A nanobody against the molybdopterin synthase sulfur carrier subunit

The starting design is a 121-residue nanobody that sits against a helical face and an adjoining loop of its target, a bacterial molybdopterin synthase sulfur carrier subunit. All structures and binding outcomes here are computer predictions rather than measurements.

Target sequence: MATIFIPPSLQPLTDGVEKVELDVARVGDAVHSLEQQFPGIANRLCDGDQLAAGLQVSVDGSVRSMGLLSPLGTDSEVHFLPAIGGG

Starting design: EVQLVESGGGLVQPGGSLRLSCAASGFHFFFYTMSWVRQAPGKGLEWVATIKYGDGGTDYVDSVKGRFTISRDNAKKSLYLQMNSLRAEDTAVYYCAKITTRDGIPYIDYRGQGTLVTVSS

Here is the predicted structure of the unmutated complex.
């Protein structure tokens, strides 16, 4: 189970839920699962098949350039962060 | 608000072809599995075809395999159904359906107004 941390700015969409555990293989599958549970969250995290402008994804403490295609392992921790340096 | 607008239905002879379109708005189309479902006159709703979110796989009811092709254009937020070798039993109102999954079980979250396909000589 990967742990997906909800950005504080998006926690109103999740009724205050701060993290979700999901059995998914890639970041994109995690966003799909979040969207099923919390409709509207994908519009905040993504534009089409890409992360939203100004966002990056971290998996296990490392920012991943493959974005939604980034693989997840058992017990991976996923964060969505503002892009540093303005991209 | 979610909108699904079907088009492309009409009257066609047996053996003919039609292409149905569905324009989607009000949700993040890429992340939703989509289906075509149909309702023949006086009958219940029948699942026809599904295409998984993203560029995912397709599945069909046995009676349309080899004749119907579901596809999606994520950039245009559109769903399609190419129907070939049409038969009288394909006569129905066809609905574009937005699918959600709860506890591993798929549900129709929203469907459009439908488009009528009549296959008659």
């Amino acid at each position: 189970m990967a742990t997906i941390f909800i950005p504080p700015s998006l926690q109103p969409l999740t009724d205050g839920v701060e993290k979700v555990e999901l059995d998914v293989a890639r970041v994109g599958d995690a966003v799909h699962s979040l969207e099923q549970q919390f409709p509207g969250i994908a519009n905040r995290l993504c534009d089409g098949d890409q992360l939203a402008a100004g966002l990056q994804v971290s998996v296990d403490g490392s920012v991943r350039s493959m974005g939604l295609l980034s693989p997840l392992g058992t017990d991976s921790e996923v964060h969505f962060l503002p892009a540093i340096g303005g991209g | 608000e979610v909108q699904l607008v079907e088009s492309g239905g009409g009257l066609v002879q047996p053996g003919g072809s039609l292409r149905l379109s569905c324009a989607a708005s009000g949700f993040h189309f890429f992340f939703y599995t989509m289906s075509w479902v149909r309702q023949a006159p006086g009958k219940g709703l029948e699942w026809v075809a599904t295409i998984k979110y993203g560029d995912g796989g397709t599945d069909y009811v046995d009676s349309v395999k080899g004749r119907f092709t579901i596809s999606r254009d994520n950039a245009k937020k559109s769903l399609y159904l190419q129907m070939n070798s049409l038969r009288a039993e394909d006569t129905a109102v066809y609905y574009c359906a937005k699918i959600t999954t709860r506890d591993g079980i798929p549900y129709i979250d929203y469907r459009g107004q439908g488009t009528l396909v009549t296959v008659s000589s």

Residues are numbered sequentially along each chain, not by an antibody scheme. In the binder's CDR1 loop, His28 and Phe30 meet the target's stretch from Ala42 to Asp49, Phe31 lies between that stretch and the helix carrying Val31 and His32, and Tyr32 reaches target Glu35. Tyr53 of CDR2 hydrogen bonds to target Asp29, while Thr100 and the backbone of Thr101, in CDR3, bond to target Gln36.

1. F31N puts a small amide in place of binder Phe31, which rests against target Val31, His32, Ala42 and Cys46 and bonds through its backbone to Gln36. The mutation is predicted to make the nanobody bind worse than the starting design. No reliable pose emerges, but asparagine is probably too small and polar for this largely nonpolar patch.

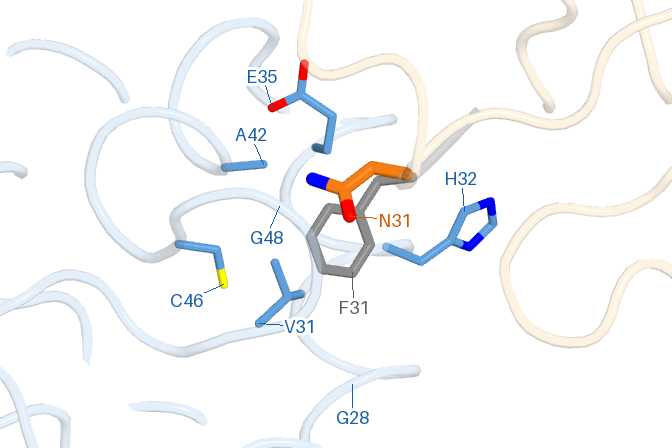
F31N overlaid on the earlier design's pose, with the old side chain gray, the new one orange, and target residues including Val31, His32, Ala42 and Cys46 blue. Throughout, dashed lines are the polar contacts of just the one model drawn; the text follows the consensus of the predictions, so the two can differ.

2. Y32H changes binder Tyr32, which hydrogen bonds to target Glu35 and lies against Glu35 and Gln36. The variant is predicted to bind less strongly than the best design so far. Its contacts are uncertain, though the shorter histidine may fail to reach the carboxylate.

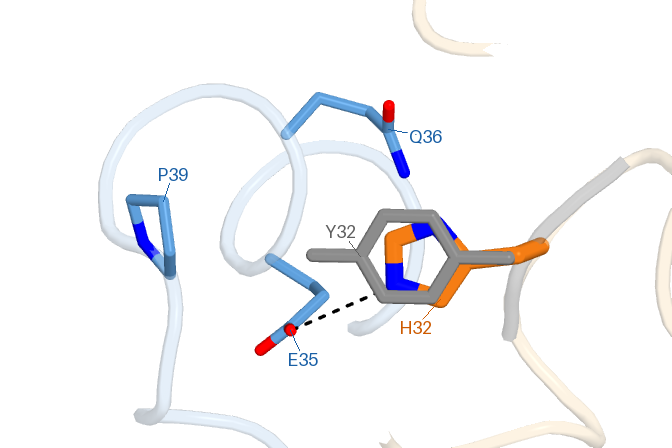
Y32H with target Glu35, Gln36 and Pro39.

3. T100L replaces binder Thr100, a hydrogen-bond partner of target Gln36, with a nonpolar residue. The binder with T100L is a stronger predicted hit and becomes the best design so far. Leu100 packs against Gln36, and binder Arg102 gains a hydrogen bond to that residue's backbone. Together these appear to outweigh the lost threonine bond.

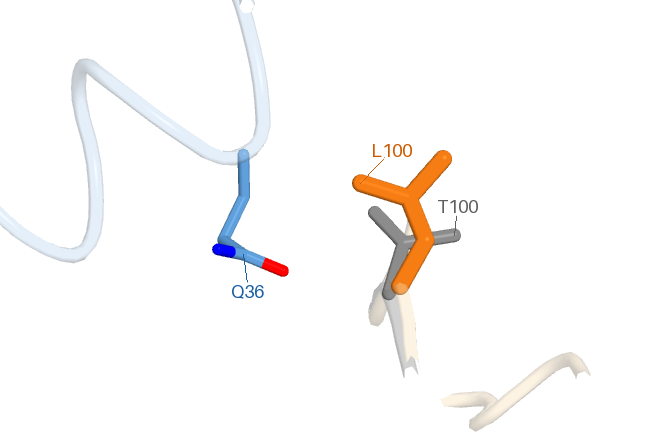
T100L with target Gln36.

4. F31L removes the ring of binder Phe31, which now touches target Gly28, Val31, His32, Ala42 and Cys46. The mutation makes predicted binding far worse than in the best design so far. The variant cannot be placed with confidence. Since leucine is also hydrophobic, the patch seems to need the ring's size or flat shape as well.

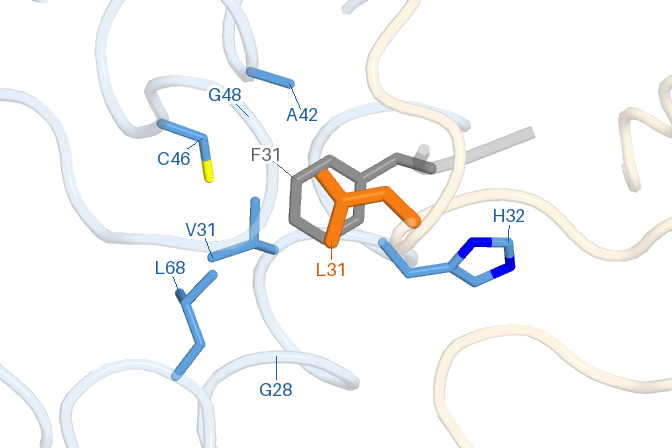
F31L among target Gly28, Val31, His32, Ala42 and Cys46.

5. H28N alters binder His28, which lies against target Ala42, Asn43, Cys46 and Asp47 and hydrogen bonds to Asn43 and the backbones of Ala42 and Gly48. In the model, the variant binds far less strongly than the best design so far. Its pose is unresolved. Asparagine can form hydrogen bonds, but perhaps cannot span these partners as an imidazole ring does.

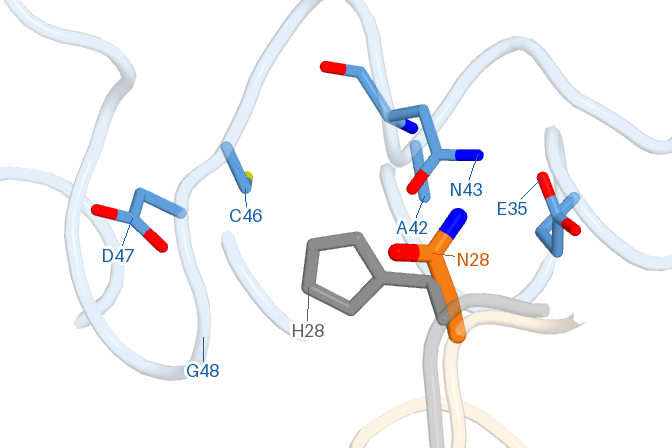
H28N beside target Ala42, Asn43, Cys46, Asp47 and Gly48.

6. F31T sets a short, branched side chain where binder Phe31 covers the target patch around Val31 and Ala42. The result is a far weaker predicted hit than the best design so far. There is no dependable pose to inspect, but threonine would likely leave much of the ring's space empty.

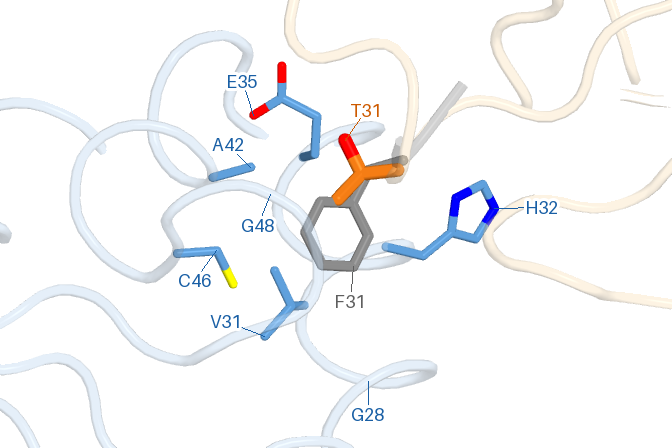
F31T among target Val31, His32, Ala42 and Cys46.

7. Y53F takes the hydroxyl off binder Tyr53, which hydrogen bonds to target Asp29 and leans on His32. This is expected to make the nanobody bind worse than the best design so far. Phe53 touches both target residues but makes no hydrogen bond, a loss that plausibly explains the decline.

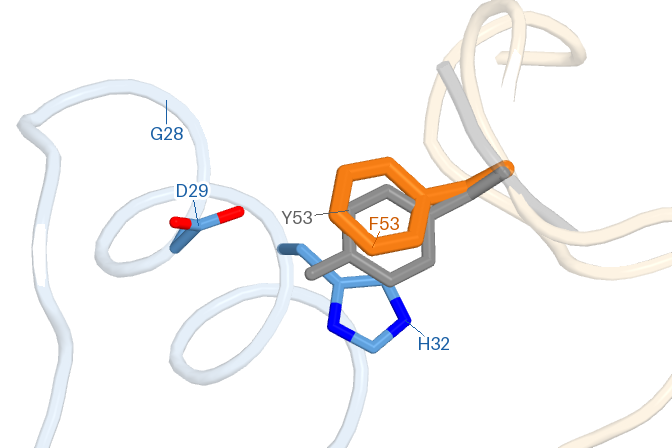
Y53F with target Gly28, Asp29 and His32.

8. Y53T offers a hydroxyl on a much shorter side chain where binder Tyr53 meets target Asp29 and His32. The variant is computed to bind far less strongly than the best design so far. Its placement is uncertain, but threonine probably neither reaches Asp29 nor covers His32.

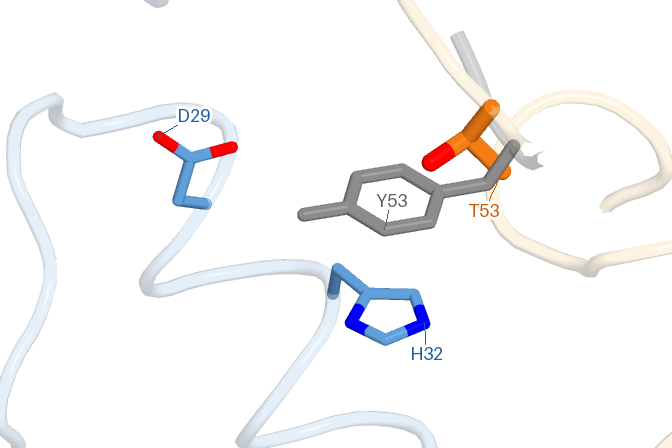
Y53T overlaid on the earlier design's pose, with target Asp29 and His32.

9. Y32A trims binder Tyr32, which both packs against target Glu35 and hydrogen bonds to it, down to a methyl group. The binder with Y32A is a far weaker predicted hit than the best design so far. No trustworthy pose results, and the likely cause is that alanine can supply neither interaction.

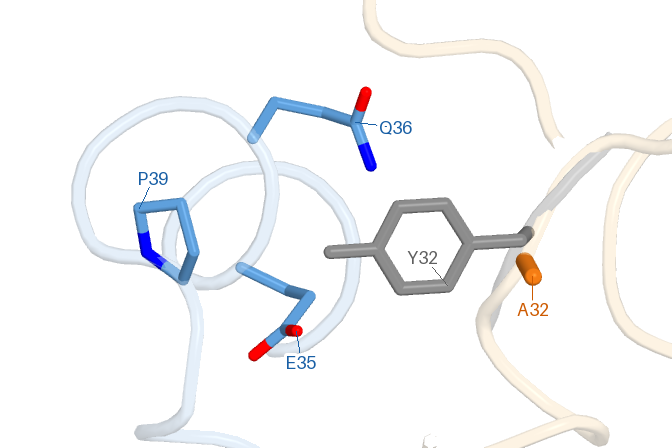
Y32A with target Glu35, Gln36 and Pro39.

10. Y32R introduces a positive charge where binder Tyr32 contacts the acidic target Glu35. The mutation makes modelled binding far worse than in the best design so far. The new contacts cannot be read reliably. An opposite charge on a flexible chain is apparently no substitute for a rigid ring that holds a hydroxyl in position.

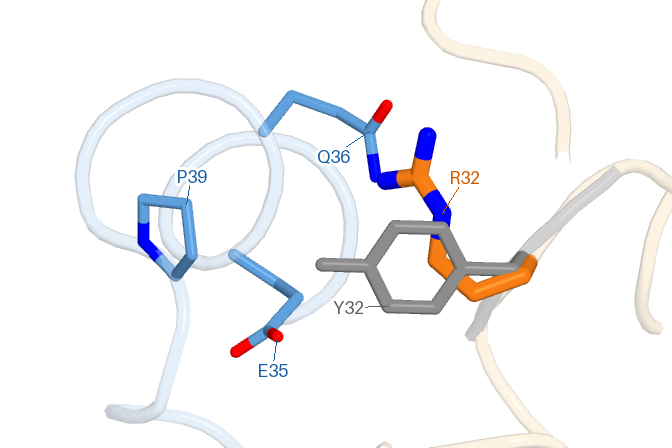
Y32R overlaid on the earlier design's pose, with target Glu35, Gln36 and Pro39.

11. I99S places a small polar residue at binder Ile99, which only grazes target Gln36. The variant is predicted to bind far less strongly than the best design so far. It has no settled pose, and so slight a contact does not explain the loss. Ile99 may instead support the shape of the binder's own loops.

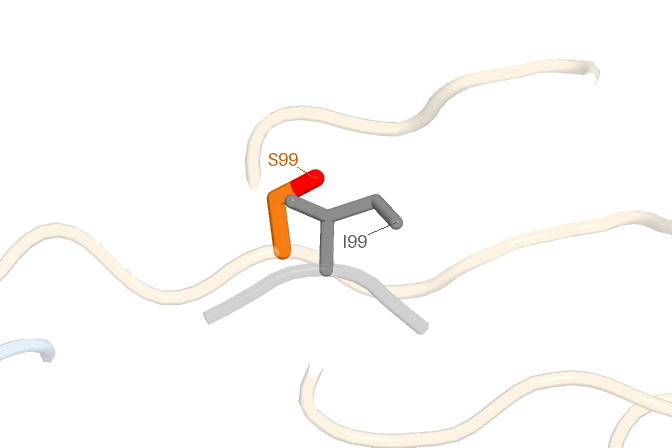
Close-up of I99S, with no target residue near enough to be drawn.

12. H28L puts a hydrocarbon side chain at binder His28, which hydrogen bonds to target Ala42, Asn43 and Gly48. This binder is a far weaker computed hit than the best design so far. Its position on the target is unclear. Leucine's side chain cannot make those bonds, and together with H28N this suggests that both polarity and ring shape matter.

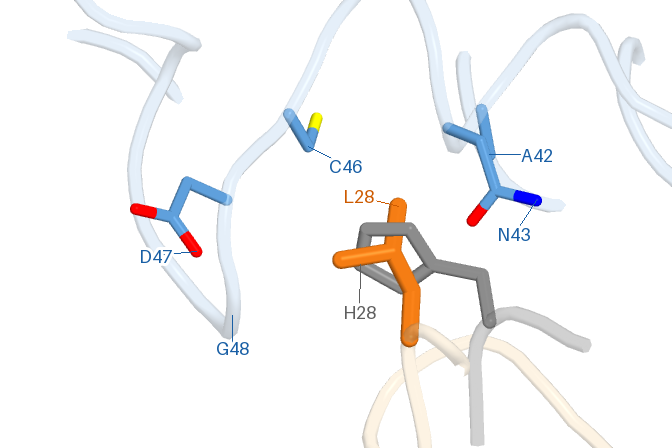
H28L beside target Ala42, Asn43, Cys46, Asp47 and Gly48.

13. F31Y adds a hydroxyl to binder Phe31, which sits among target Gly28, Val31, His32, Ala42 and Cys46. The addition is predicted to make binding far worse than in the best design so far. No firm pose is available, but the hydroxyl may crowd the site or be buried without a partner.

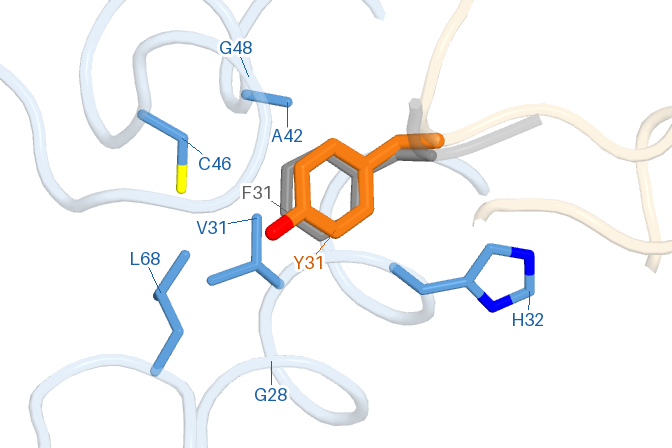
F31Y among target Val31, His32, Ala42, Cys46 and Leu68.

14. L100Y brings an aromatic ring to the position where binder Leu100 rests on target Gln36. The variant is expected to bind far less strongly than the best design so far. Its contacts are unresolved. A site that accommodates threonine and prefers leucine may lack room for a long, rigid side chain.

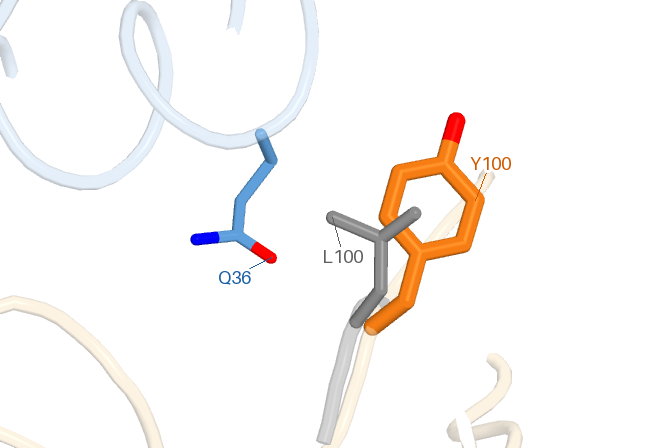
L100Y with target Gln36.

15. Y53W enlarges the ring of binder Tyr53, which bonds to target Asp29 and lies against His32. The binder with Y53W is a stronger predicted hit, and the mutation joins T100L in the best design so far. Trp53 loses the hydrogen bond but spreads over target Gly28, Asp29 and His32. Broader packing seems to repay that loss, as the smaller phenylalanine could not.

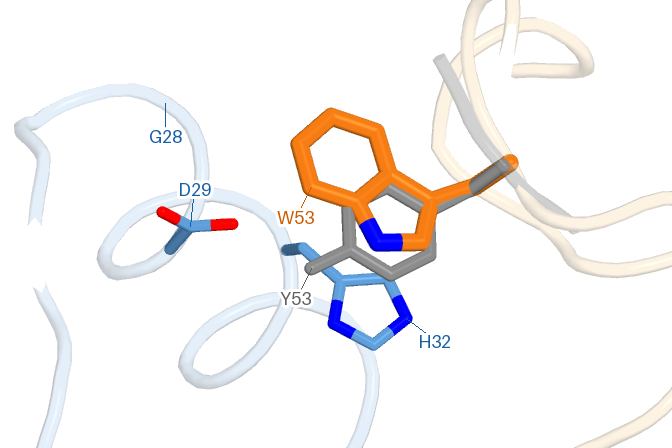
Y53W with target Gly28, Asp29 and His32.

16. T33D adds a negative charge at binder Thr33, which has no consistent contact with the target. The mutation is predicted to make the nanobody bind better than the best design so far, and it is kept. Asp33 only brushes target His32, too little to explain the gain. A polar attraction to that histidine or an effect on loop shape is possible.

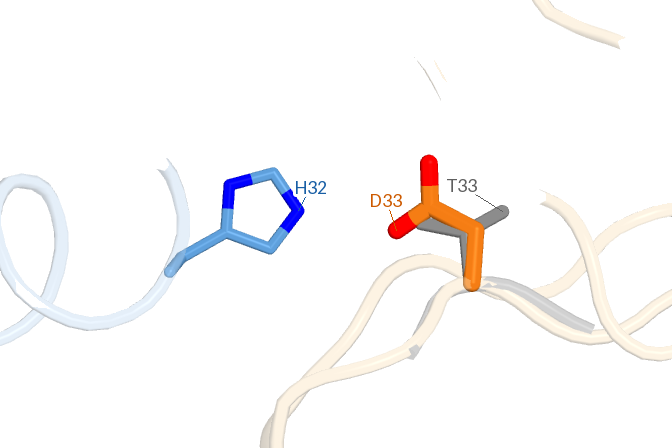
T33D with target His32.

17. F31Y is now tried alongside Asp33, Trp53 and Leu100. Here binder Phe31 touches target Val31, His32, Ala42 and Cys46, and its backbone bonds to Gln36. The variant is computed to bind far less strongly than the best design so far. Again no reliable pose emerges, suggesting that the changes at binder positions 33 and 53 do not help the site accept a hydroxyl.

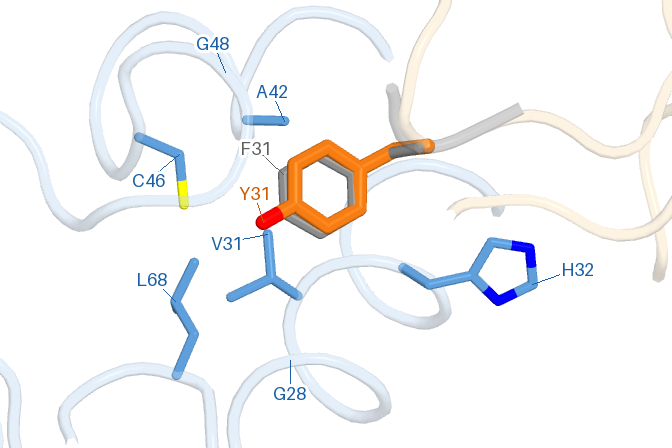
F31Y among target Gly28, Val31, His32, Ala42 and Cys46.

The best design overall carries T33D, Y53W and T100L. It is predicted to bind far better than the starting design, and its interface is modelled with confidence.

Final design: EVQLVESGGGLVQPGGSLRLSCAASGFHFFFYDMSWVRQAPGKGLEWVATIKWGDGGTDYVDSVKGRFTISRDNAKKSLYLQMNSLRAEDTAVYYCAKILTRDGIPYIDYRGQGTLVTVSS

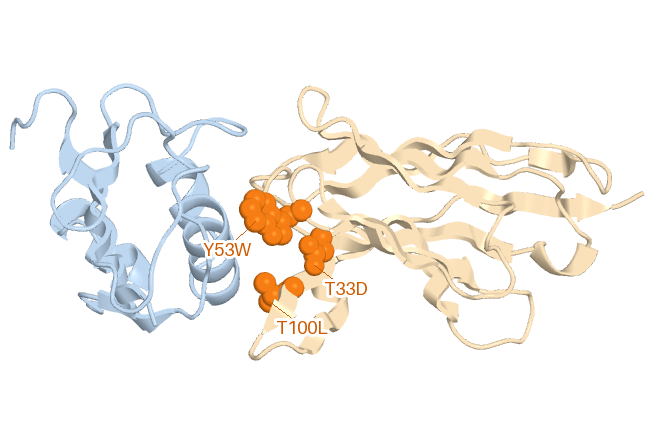
The final complex, with the target pale blue, the binder pale orange, and side chains that differ from the start as orange spheres.

Against this target, the predictions favor three particular rings in the binder's CDR1: histidine at 28 to hydrogen bond with target Asn43 and Gly48, phenylalanine at 31 to cover the patch around target Val31, Ala42 and Cys46, and tyrosine at 32 to engage target Glu35. They also favor a broad aromatic at binder position 53, best supplied by tryptophan, and a medium-sized nonpolar leucine at 100, which joins binder Thr101 and Arg102 around target Gln36. Aspartate at 33 and isoleucine at 99 are preferred despite little direct contact. Binder Phe30 touches target Gly48 and Asp49 but, like positions 101 and 102, is untested.

The predictions argue against shrinking or removing the rings at 28, 31, 32 and 53, adding a hydroxyl to Phe31, trading Tyr32 for arginine, or placing serine at 99 or tyrosine at 100. Close fit appears to matter more here than a simple match of charge or hydrophobicity.